Changes to a minibinder for a bacterial DUF4298 domain-containing protein

The starting design is a helical minibinder of 93 residues that lies against the helices of its target, a bacterial DUF4298 domain-containing protein. All structures and effects on binding described here are a model's predictions, plausible but not measured.

Target sequence: MKDYKHIETMEDILNNHEKSIETLNEILKSTEKELKNYSKLVNYYFSKQWINDYNDDSKGLIPKNINRGVLSEDLIHNLIITYNETALQMIELGTKILKIK

Starting design: SNEEISQAVIQLLFAIFFDWEGKEYDPSRDTDDVMKEMKQAVKDKKKAVKKLEKELAKETDKDEKIILRKAIFLAEDGVRVIKKMLKIINNLL

Folding the sequences together gives this model.
């Protein structure tokens, strides 16, 4: 009797990759839609307004019901680092994929 | 070809680097010459970080300290980005 296990192996690979690339495409589309908002966040971080808001927070003037993670000196900057590294990773991964014929 | 793909990606990364630096990019430039300029930019940004750290240590104004820390963060991020670009280029060569 012929062994057909290699077909089962290829089918599993196919199904797994179909799921993975679909999820990745959904995230890429969502990220693209939000780039304008990302730009607004970066511009705010480097603005005079951010410094004024940071100082108001230090004085206790901002109502406690307002979440203020954006006034951390670290959170927006760490996002910028992650975004830039992710962008380069996407170029590198895209290159690897396109080299597979 | 894979070589053509690699060269296109290297040219893209060079274009991004010069745009990031606010400089015009001439695509006819030699690859080794552009990479040398990228490595020099890393050195220049590291020197800028050290200079800014000295300024921060002397600064007494709270708002100016924040501005200096943000300038340091920008220069350090520039170092990280250029180093990653160079690593990708080296893997493609």
């Amino acid at each position: 009797m012929k062994d057909y296990k290699h077909i089962e192996t290829m089918e599993d690979i196919l199904n797994n990759h179909e799921k993975s690339i679909e999820t990745l495409n959904e995230i890429l589309k969502s990220t693209e839609k939000e780039l304008k908002n990302y730009s607004k966040l970066v511009n705010y971080y480097f603005s005079k307004q951010w410094i004024n808001d940071y100082n108001d927070d230090s004085k206790g003037l901002i109502p406690k019901n307002i979440n203020r993670g954006v006034l951390s000196e670290d959170l927006i900057h760490n996002l910028i680092i992650t975004y830039n590294e992710t962008a380069l990773q996407m170029i590198e991964l895209g290159t690897k994929i396109l080299k597979i014929k | 070809s894979n070589e053509e793909i690699s060269q296109a990606v290297i040219q893209l990364l060079f274009a991004i680097f010069f745009d990031w630096e606010g400089k015009e990019y001439d695509p006819s430039r030699d690859t080794d010459d552009v990479m040398k300029e990228m490595k020099q930019a890393v050195k220049d940004k590291k020197k800028a970080v050290k200079k800014l750290e000295k300024e921060l240590a002397k600064e007494t104004d709270k708002d100016e300290k924040i501005i200096l820390r943000k300038a340091i963060f920008l220069a350090e991020d520039g170092v990280r980005v250029i180093k990653k670009m160079l690593k990708i280029i080296n893997n493609l060569l």

The binder's third helix supplies most of the interface, running from target F46, W50 and I51, past H77 and N84, to L88 and E92. Its first helix reaches target T95 and K99. Each candidate is made from the running best, initially the starting design, and compared with it.

The first candidate is K70Q+K84R, both in the third helix. Binder K70 hydrogen-bonds to the backbone of target Y45 and rests against Y45, F46 and W50, while binder K84 lies on target L88 and forms a salt bridge with E92. The pair is expected to help and becomes the running best. Q70 keeps all but the W50 contact, R84 adds a salt bridge to target E85, and binder F73 gains contact with target I80 and I81. Arginine's broad charged group may suit a site between two glutamates, though neither change is tested alone.

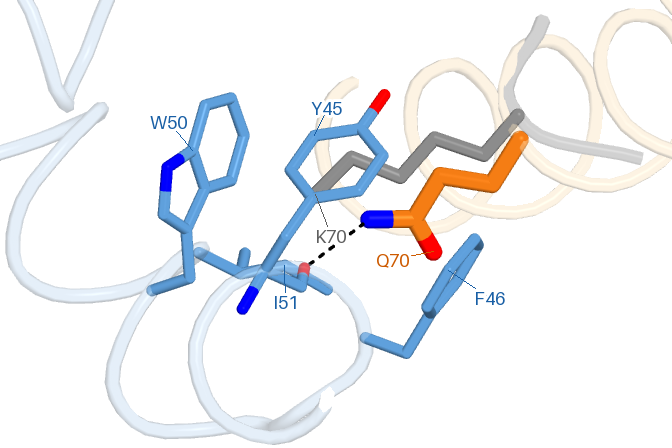
K70Q beside target Y45, F46, W50 and I51, with the old side chain in gray, the new one in orange and target residues in blue. These views use one predicted model apiece and draw its polar contacts as dashes; a bond that most other predictions lack is treated as absent in the text.

In L13Y+L74R, binder L13 of the first helix only grazes target L88 and I91, and binder L74 of the third sits against target F46. This candidate is predicted to be very harmful. Y13 meets target I91 and R74 still reaches F46, but binder F73 loses target I80 and I81, and binder I88 loses target E92. A charge beside the F46 ring, or tyrosine's extra bulk, may unsettle the fit.

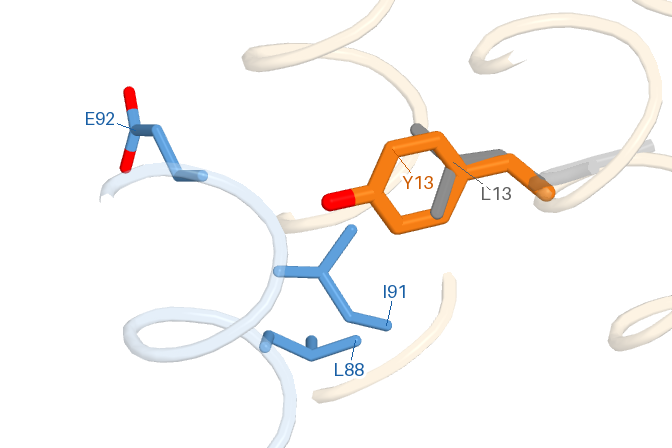
L13Y with target L88, I91 and E92.

F73L replaces a ring in the middle of the third helix that touches target H77, I80 and I81. It is expected to hurt badly. L73 retains only H77, and binder Q70 no longer rests against target Y45 and F46. Leucine is hydrophobic too, but apparently lacks the reach and flat face to cover this patch.

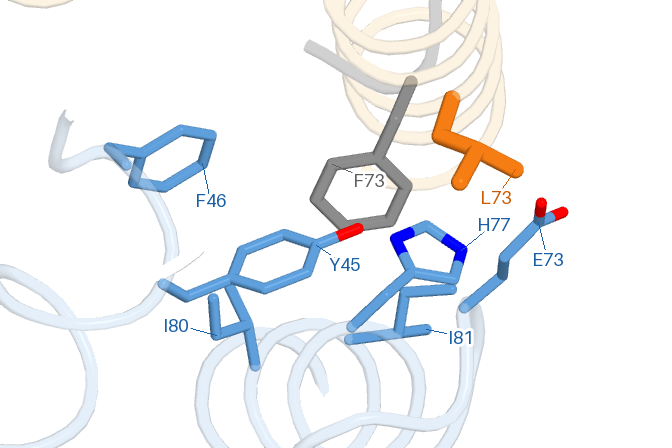
F73L among target Y45, F46, H77, I80 and I81.

F73G+R84E removes the same ring and reverses the charge of binder R84, which pairs with target E85 and E92 and lies on L88. The predicted harm is large. The binder cannot be placed reliably on the target, so there are no new contacts to interpret. In general, glycine offers no side chain and weakens helices, and a glutamate here would probably be repelled by the target's glutamates.

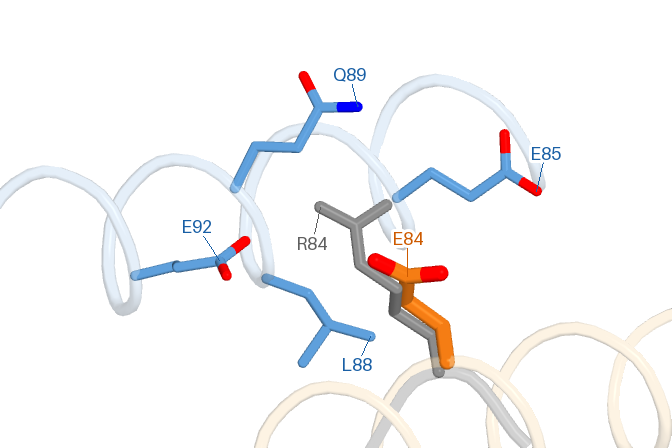
R84E with target E85, L88, Q89 and E92.

L13I+Q70I alters binder L13, at the fringe of target L88 and I91, and binder Q70, which bonds to the target Y45 backbone and touches Y45 and F46. Together they are expected to hurt a great deal. I13 makes no lasting contact, and I70 lies against target F46 and W50. Isoleucine's side chain cannot supply the hydrogen bond, a plausible cost even in such aromatic surroundings.

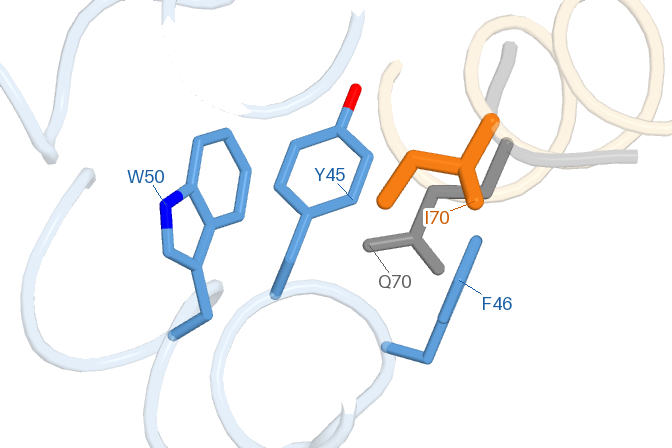
Q70I next to target Y45, F46 and W50.

K36A shortens a lysine on the binder's second helix that has no stable contact with the target. It is predicted to be harmless, with no gain, and is not kept. A36 is likewise out of contact, which probably explains the indifference.

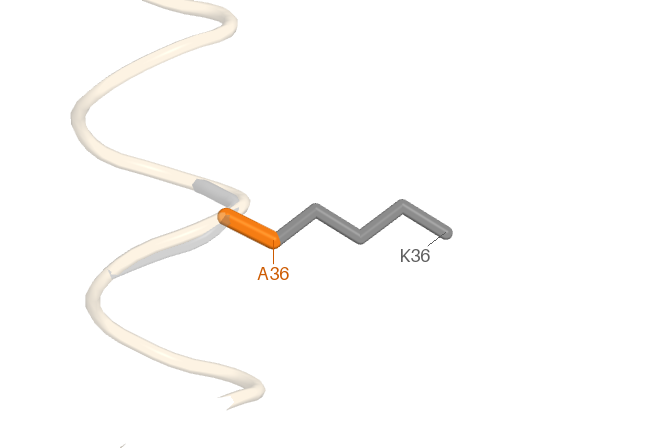
K36A, with no target residue near enough to be drawn.

L74W+R84N changes binder L74, which rests on target F46, and binder R84, which spans target E85, L88 and E92. The combination is predicted to be strongly harmful. W74 still touches F46, and the new asparagine keeps L88 but forms neither salt bridge. Both the lost charge and tryptophan's size could contribute.

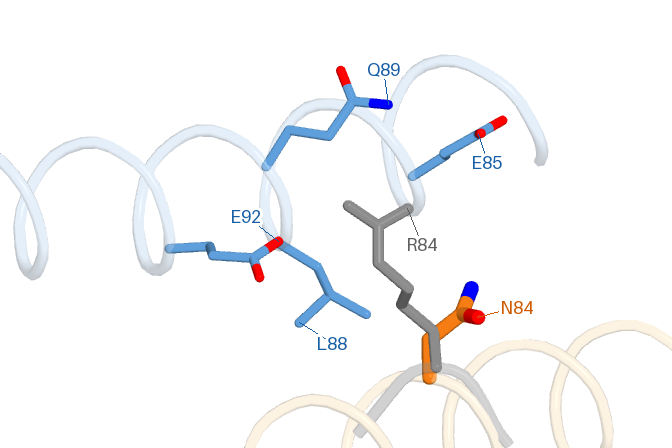
R84N facing target E85, L88, Q89 and E92.

S6D acts on the first helix, where binder S6 hydrogen-bonds to target K99. It is expected neither to help nor to hurt, so serine stays. D6 forms a salt bridge with the same lysine. At the edge of an interface, where water competes for charges, one polar link may be worth about as much as the other.

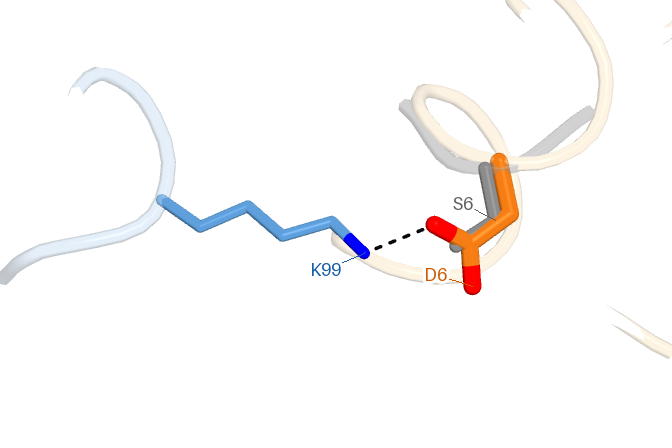
S6D beside target K99.

In I16A+F73Q, binder I16 of the first helix just brushes target I91, while binder F73 covers target H77, I80 and I81. This pair is expected to hurt. A16 has no stable contact. Q73 touches target Y45 and H77 and hydrogen-bonds to Y45 and the E73 backbone. Binder D77 moves its hydrogen bond from target N84 to H77, and binder I5 gains target L98. The new polar links seem not to repay the loss of contact with the two isoleucines.

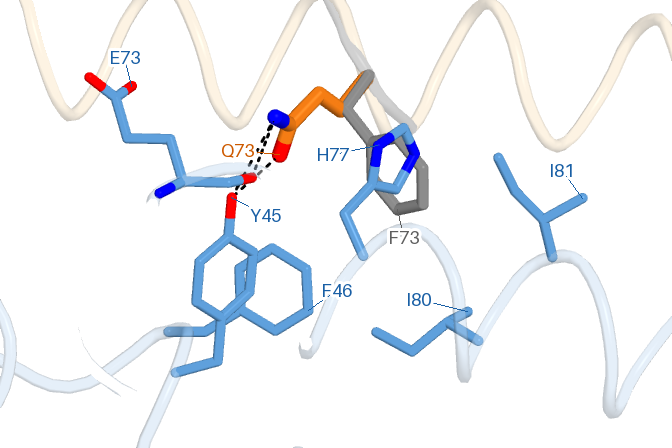
F73Q with target Y45, E73, H77, I80 and I81.

V9L+K62T involves binder V9, which sits against target T95 from the first helix, and binder K62, which lightly touches target N55 from the third. It is predicted to be harmful. L9 and T62 make much the same contacts as their predecessors, so the contacts do not explain the result.

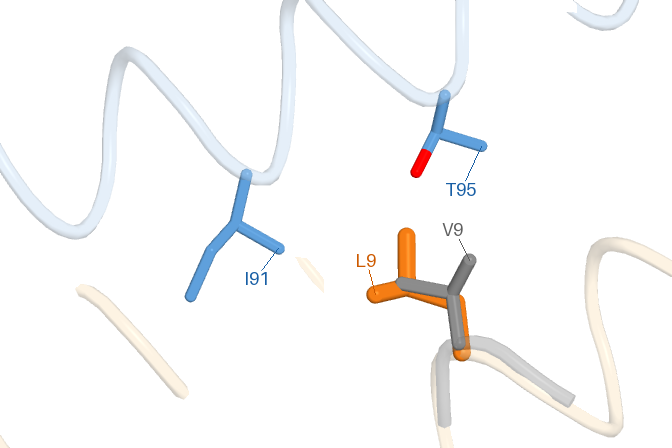
V9L near target I91 and T95.

I67V trims a third-helix residue that leans on target I51. The change is predicted to be harmless but no improvement, and is set aside. V67 only skims I51, which suggests that loosening this contact costs little, perhaps because binder D63 and I66 also touch that residue.

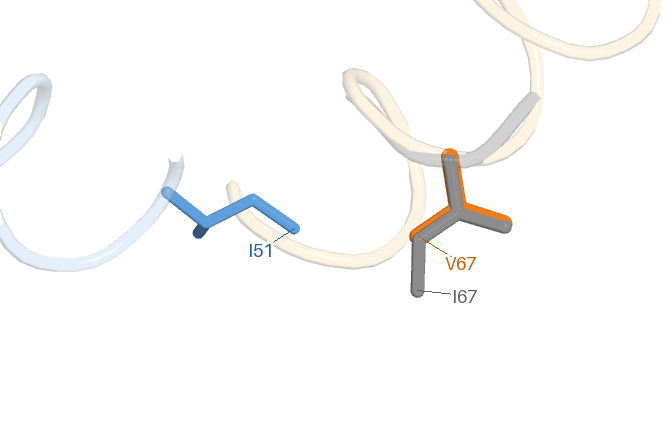
I67V beside target I51.

L74N puts an amide in place of the binder leucine that lies against target F46. It is expected to hurt severely. N74 still touches F46, so proximity is evidently not enough. A polar group probably gives up favorable bonds with water here and gets little back from the ring.

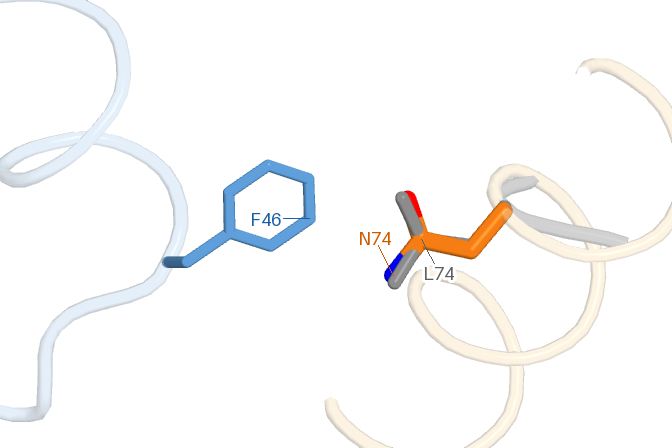
L74N against target F46.

L13I+F73R returns to binder L13, in faint contact with target L88 and I91, and binder F73, on target H77, I80 and I81. The candidate is predicted to be harmful. I13 loses touch with the target. R73 lies against target E73 and H77, bonds to the E73 backbone and forms a salt bridge with D74. Binder D77 gains target I81, but the links from binder D77 and V81 to target N84 disappear, as does the bridge from binder R84 to target E92. Arginine appears to favor polar partners at the expense of the hydrophobic patch.

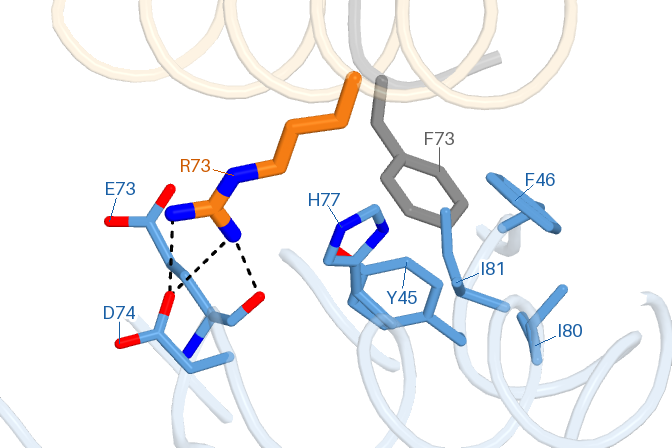
F73R among target E73, D74, H77, I80 and I81.

V9T swaps a methyl for a hydroxyl on the binder valine that touches target T95. It is predicted to be helpful and joins the running best. T9 stays against T95 and now hydrogen-bonds to it. Binder N2 also gains a bond to the target K99 backbone, and binder L13 settles onto target I91. Threonine likely suits the site because it keeps valine's shape while offering the target hydroxyl a partner.

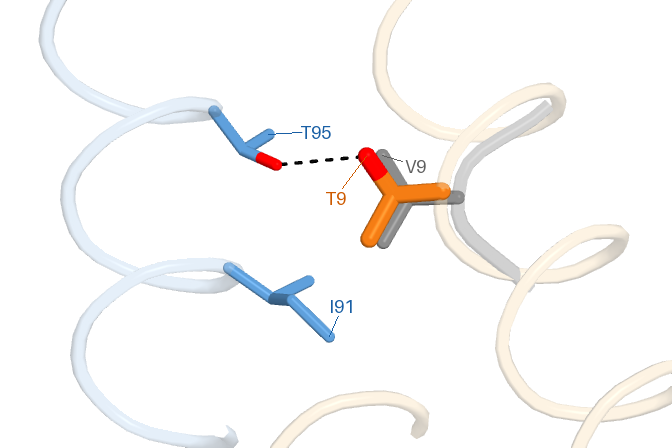
V9T with target I91 and T95.

L74W+R80K changes two third-helix residues, L74 on target F46 and R80 on target I81. The pair is expected to hurt greatly. W74 remains on F46, while K80 only brushes target I81 and E85. Binder K62 and Q70 also lose their close fit against target N55 and Y45, respectively. Both candidates with W74 fare very poorly, which suggests it is too large, although it is never tried alone.

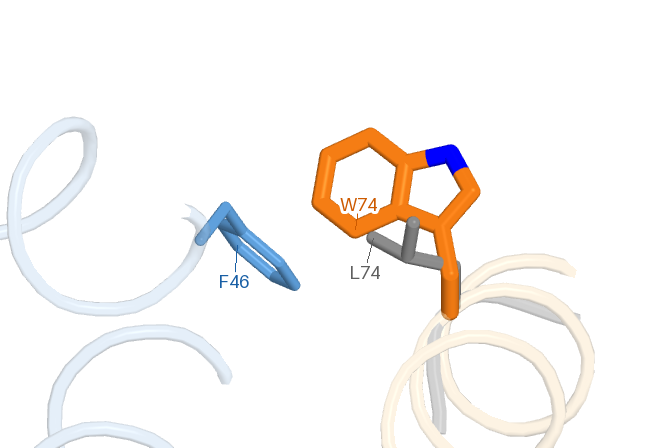
L74W next to target F46.

In W20R+I67L, binder W20 of the first helix has no consistent target contact, and binder I67 rests on target I51. This candidate is expected to help, and both changes pass into the running best. R20 comes just within reach of target N84, and L67 stays on I51. The contacts say little about why. Leucine favors helices more than isoleucine does, and arginine may suit the acidic residues near N84, but neither can be given the credit.

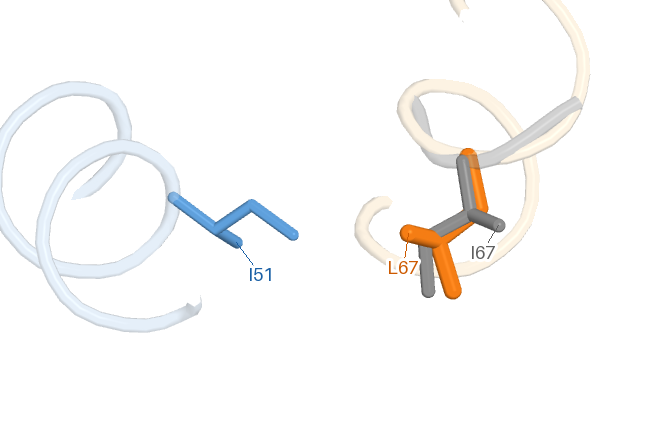
I67L beside target I51.

K62R replaces the binder lysine that now lies against target N55. It is predicted to be harmless, without benefit, and the running best keeps lysine. R62 hydrogen-bonds to target N55 and S58, but binder D63 loses a salt bridge with target K48, so gain and loss may cancel.

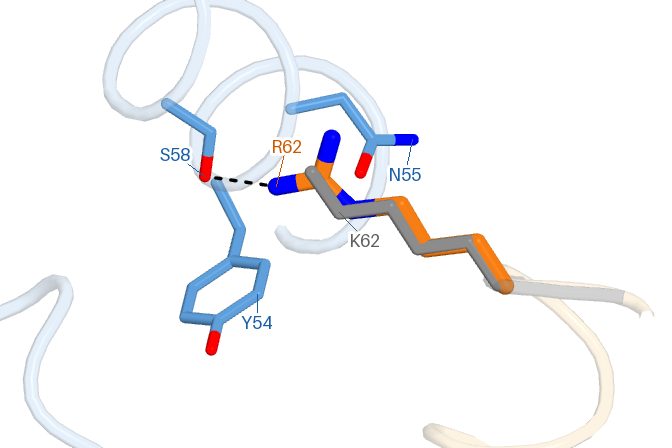
K62R with target Y54, N55 and S58.

L67M+D77S alters binder L67, in contact with target I51, and binder D77, hydrogen-bonded to target N84. It is expected to hurt. M67 and S77 preserve those contacts, leaving the cause unclear. A neutral serine might bond more weakly than aspartate, or flexible methionine might fit less firmly.

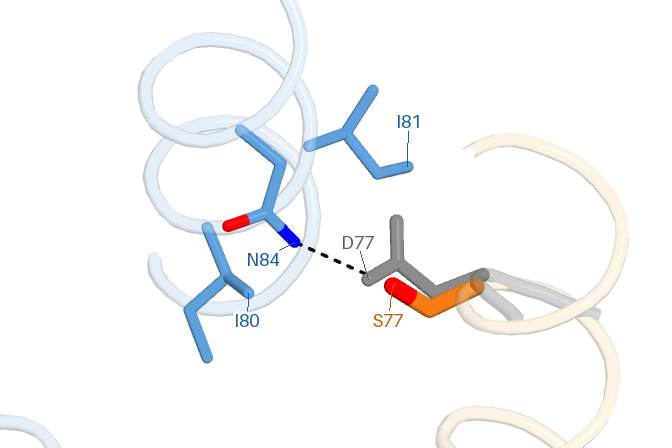
D77S near target I80, I81 and N84.

The best design overall carries V9T+W20R+I67L+K70Q+K84R. Together these changes are expected to help greatly relative to the start, and the interface is predicted with confidence.

Final design: SNEEISQATIQLLFAIFFDREGKEYDPSRDTDDVMKEMKQAVKDKKKAVKKLEKELAKETDKDEKILLRQAIFLAEDGVRVIKRMLKIINNLL

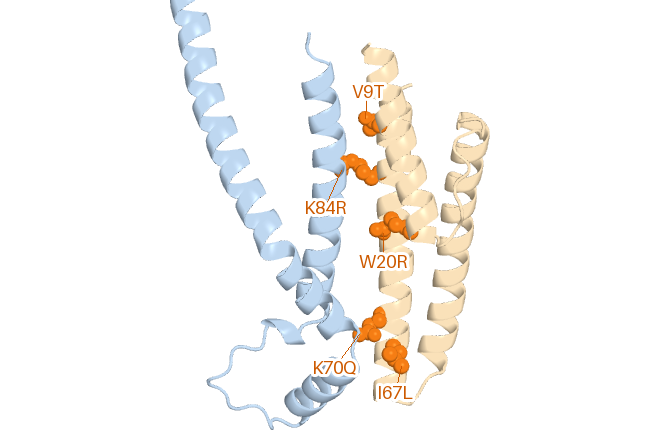
The whole final complex, with the target in pale blue, the binder in pale orange and the side chains that differ from the start as orange spheres.

Against this target, the predictions favor a long helix with a closely fitted hydrophobic center. Binder position 73 does best as phenylalanine, spanning target H77, I80 and I81, and position 74 as leucine against target F46. Single changes support both preferences. Candidates with smaller or polar residues at 73, or polar, charged or bulky ones at 74, all do worse, even when they add hydrogen bonds.

Around that center, the predictions favor matched polar partners. The clearest is threonine at binder position 9, bonded to target T95. Paired changes give less certain support for glutamine at 70, bonded to the target Y45 backbone, aspartate at 77 by target N84, and arginine at 84 over target L88. That arginine's salt bridges are absent from the final model, but candidates that neutralize or reverse its charge do much worse. Leucine at 67, on target I51, is favored together with arginine at 20. Binder positions 6, 36 and 62 each accept a single change with little predicted effect, and an extra polar contact is no reason in itself to expect tighter binding.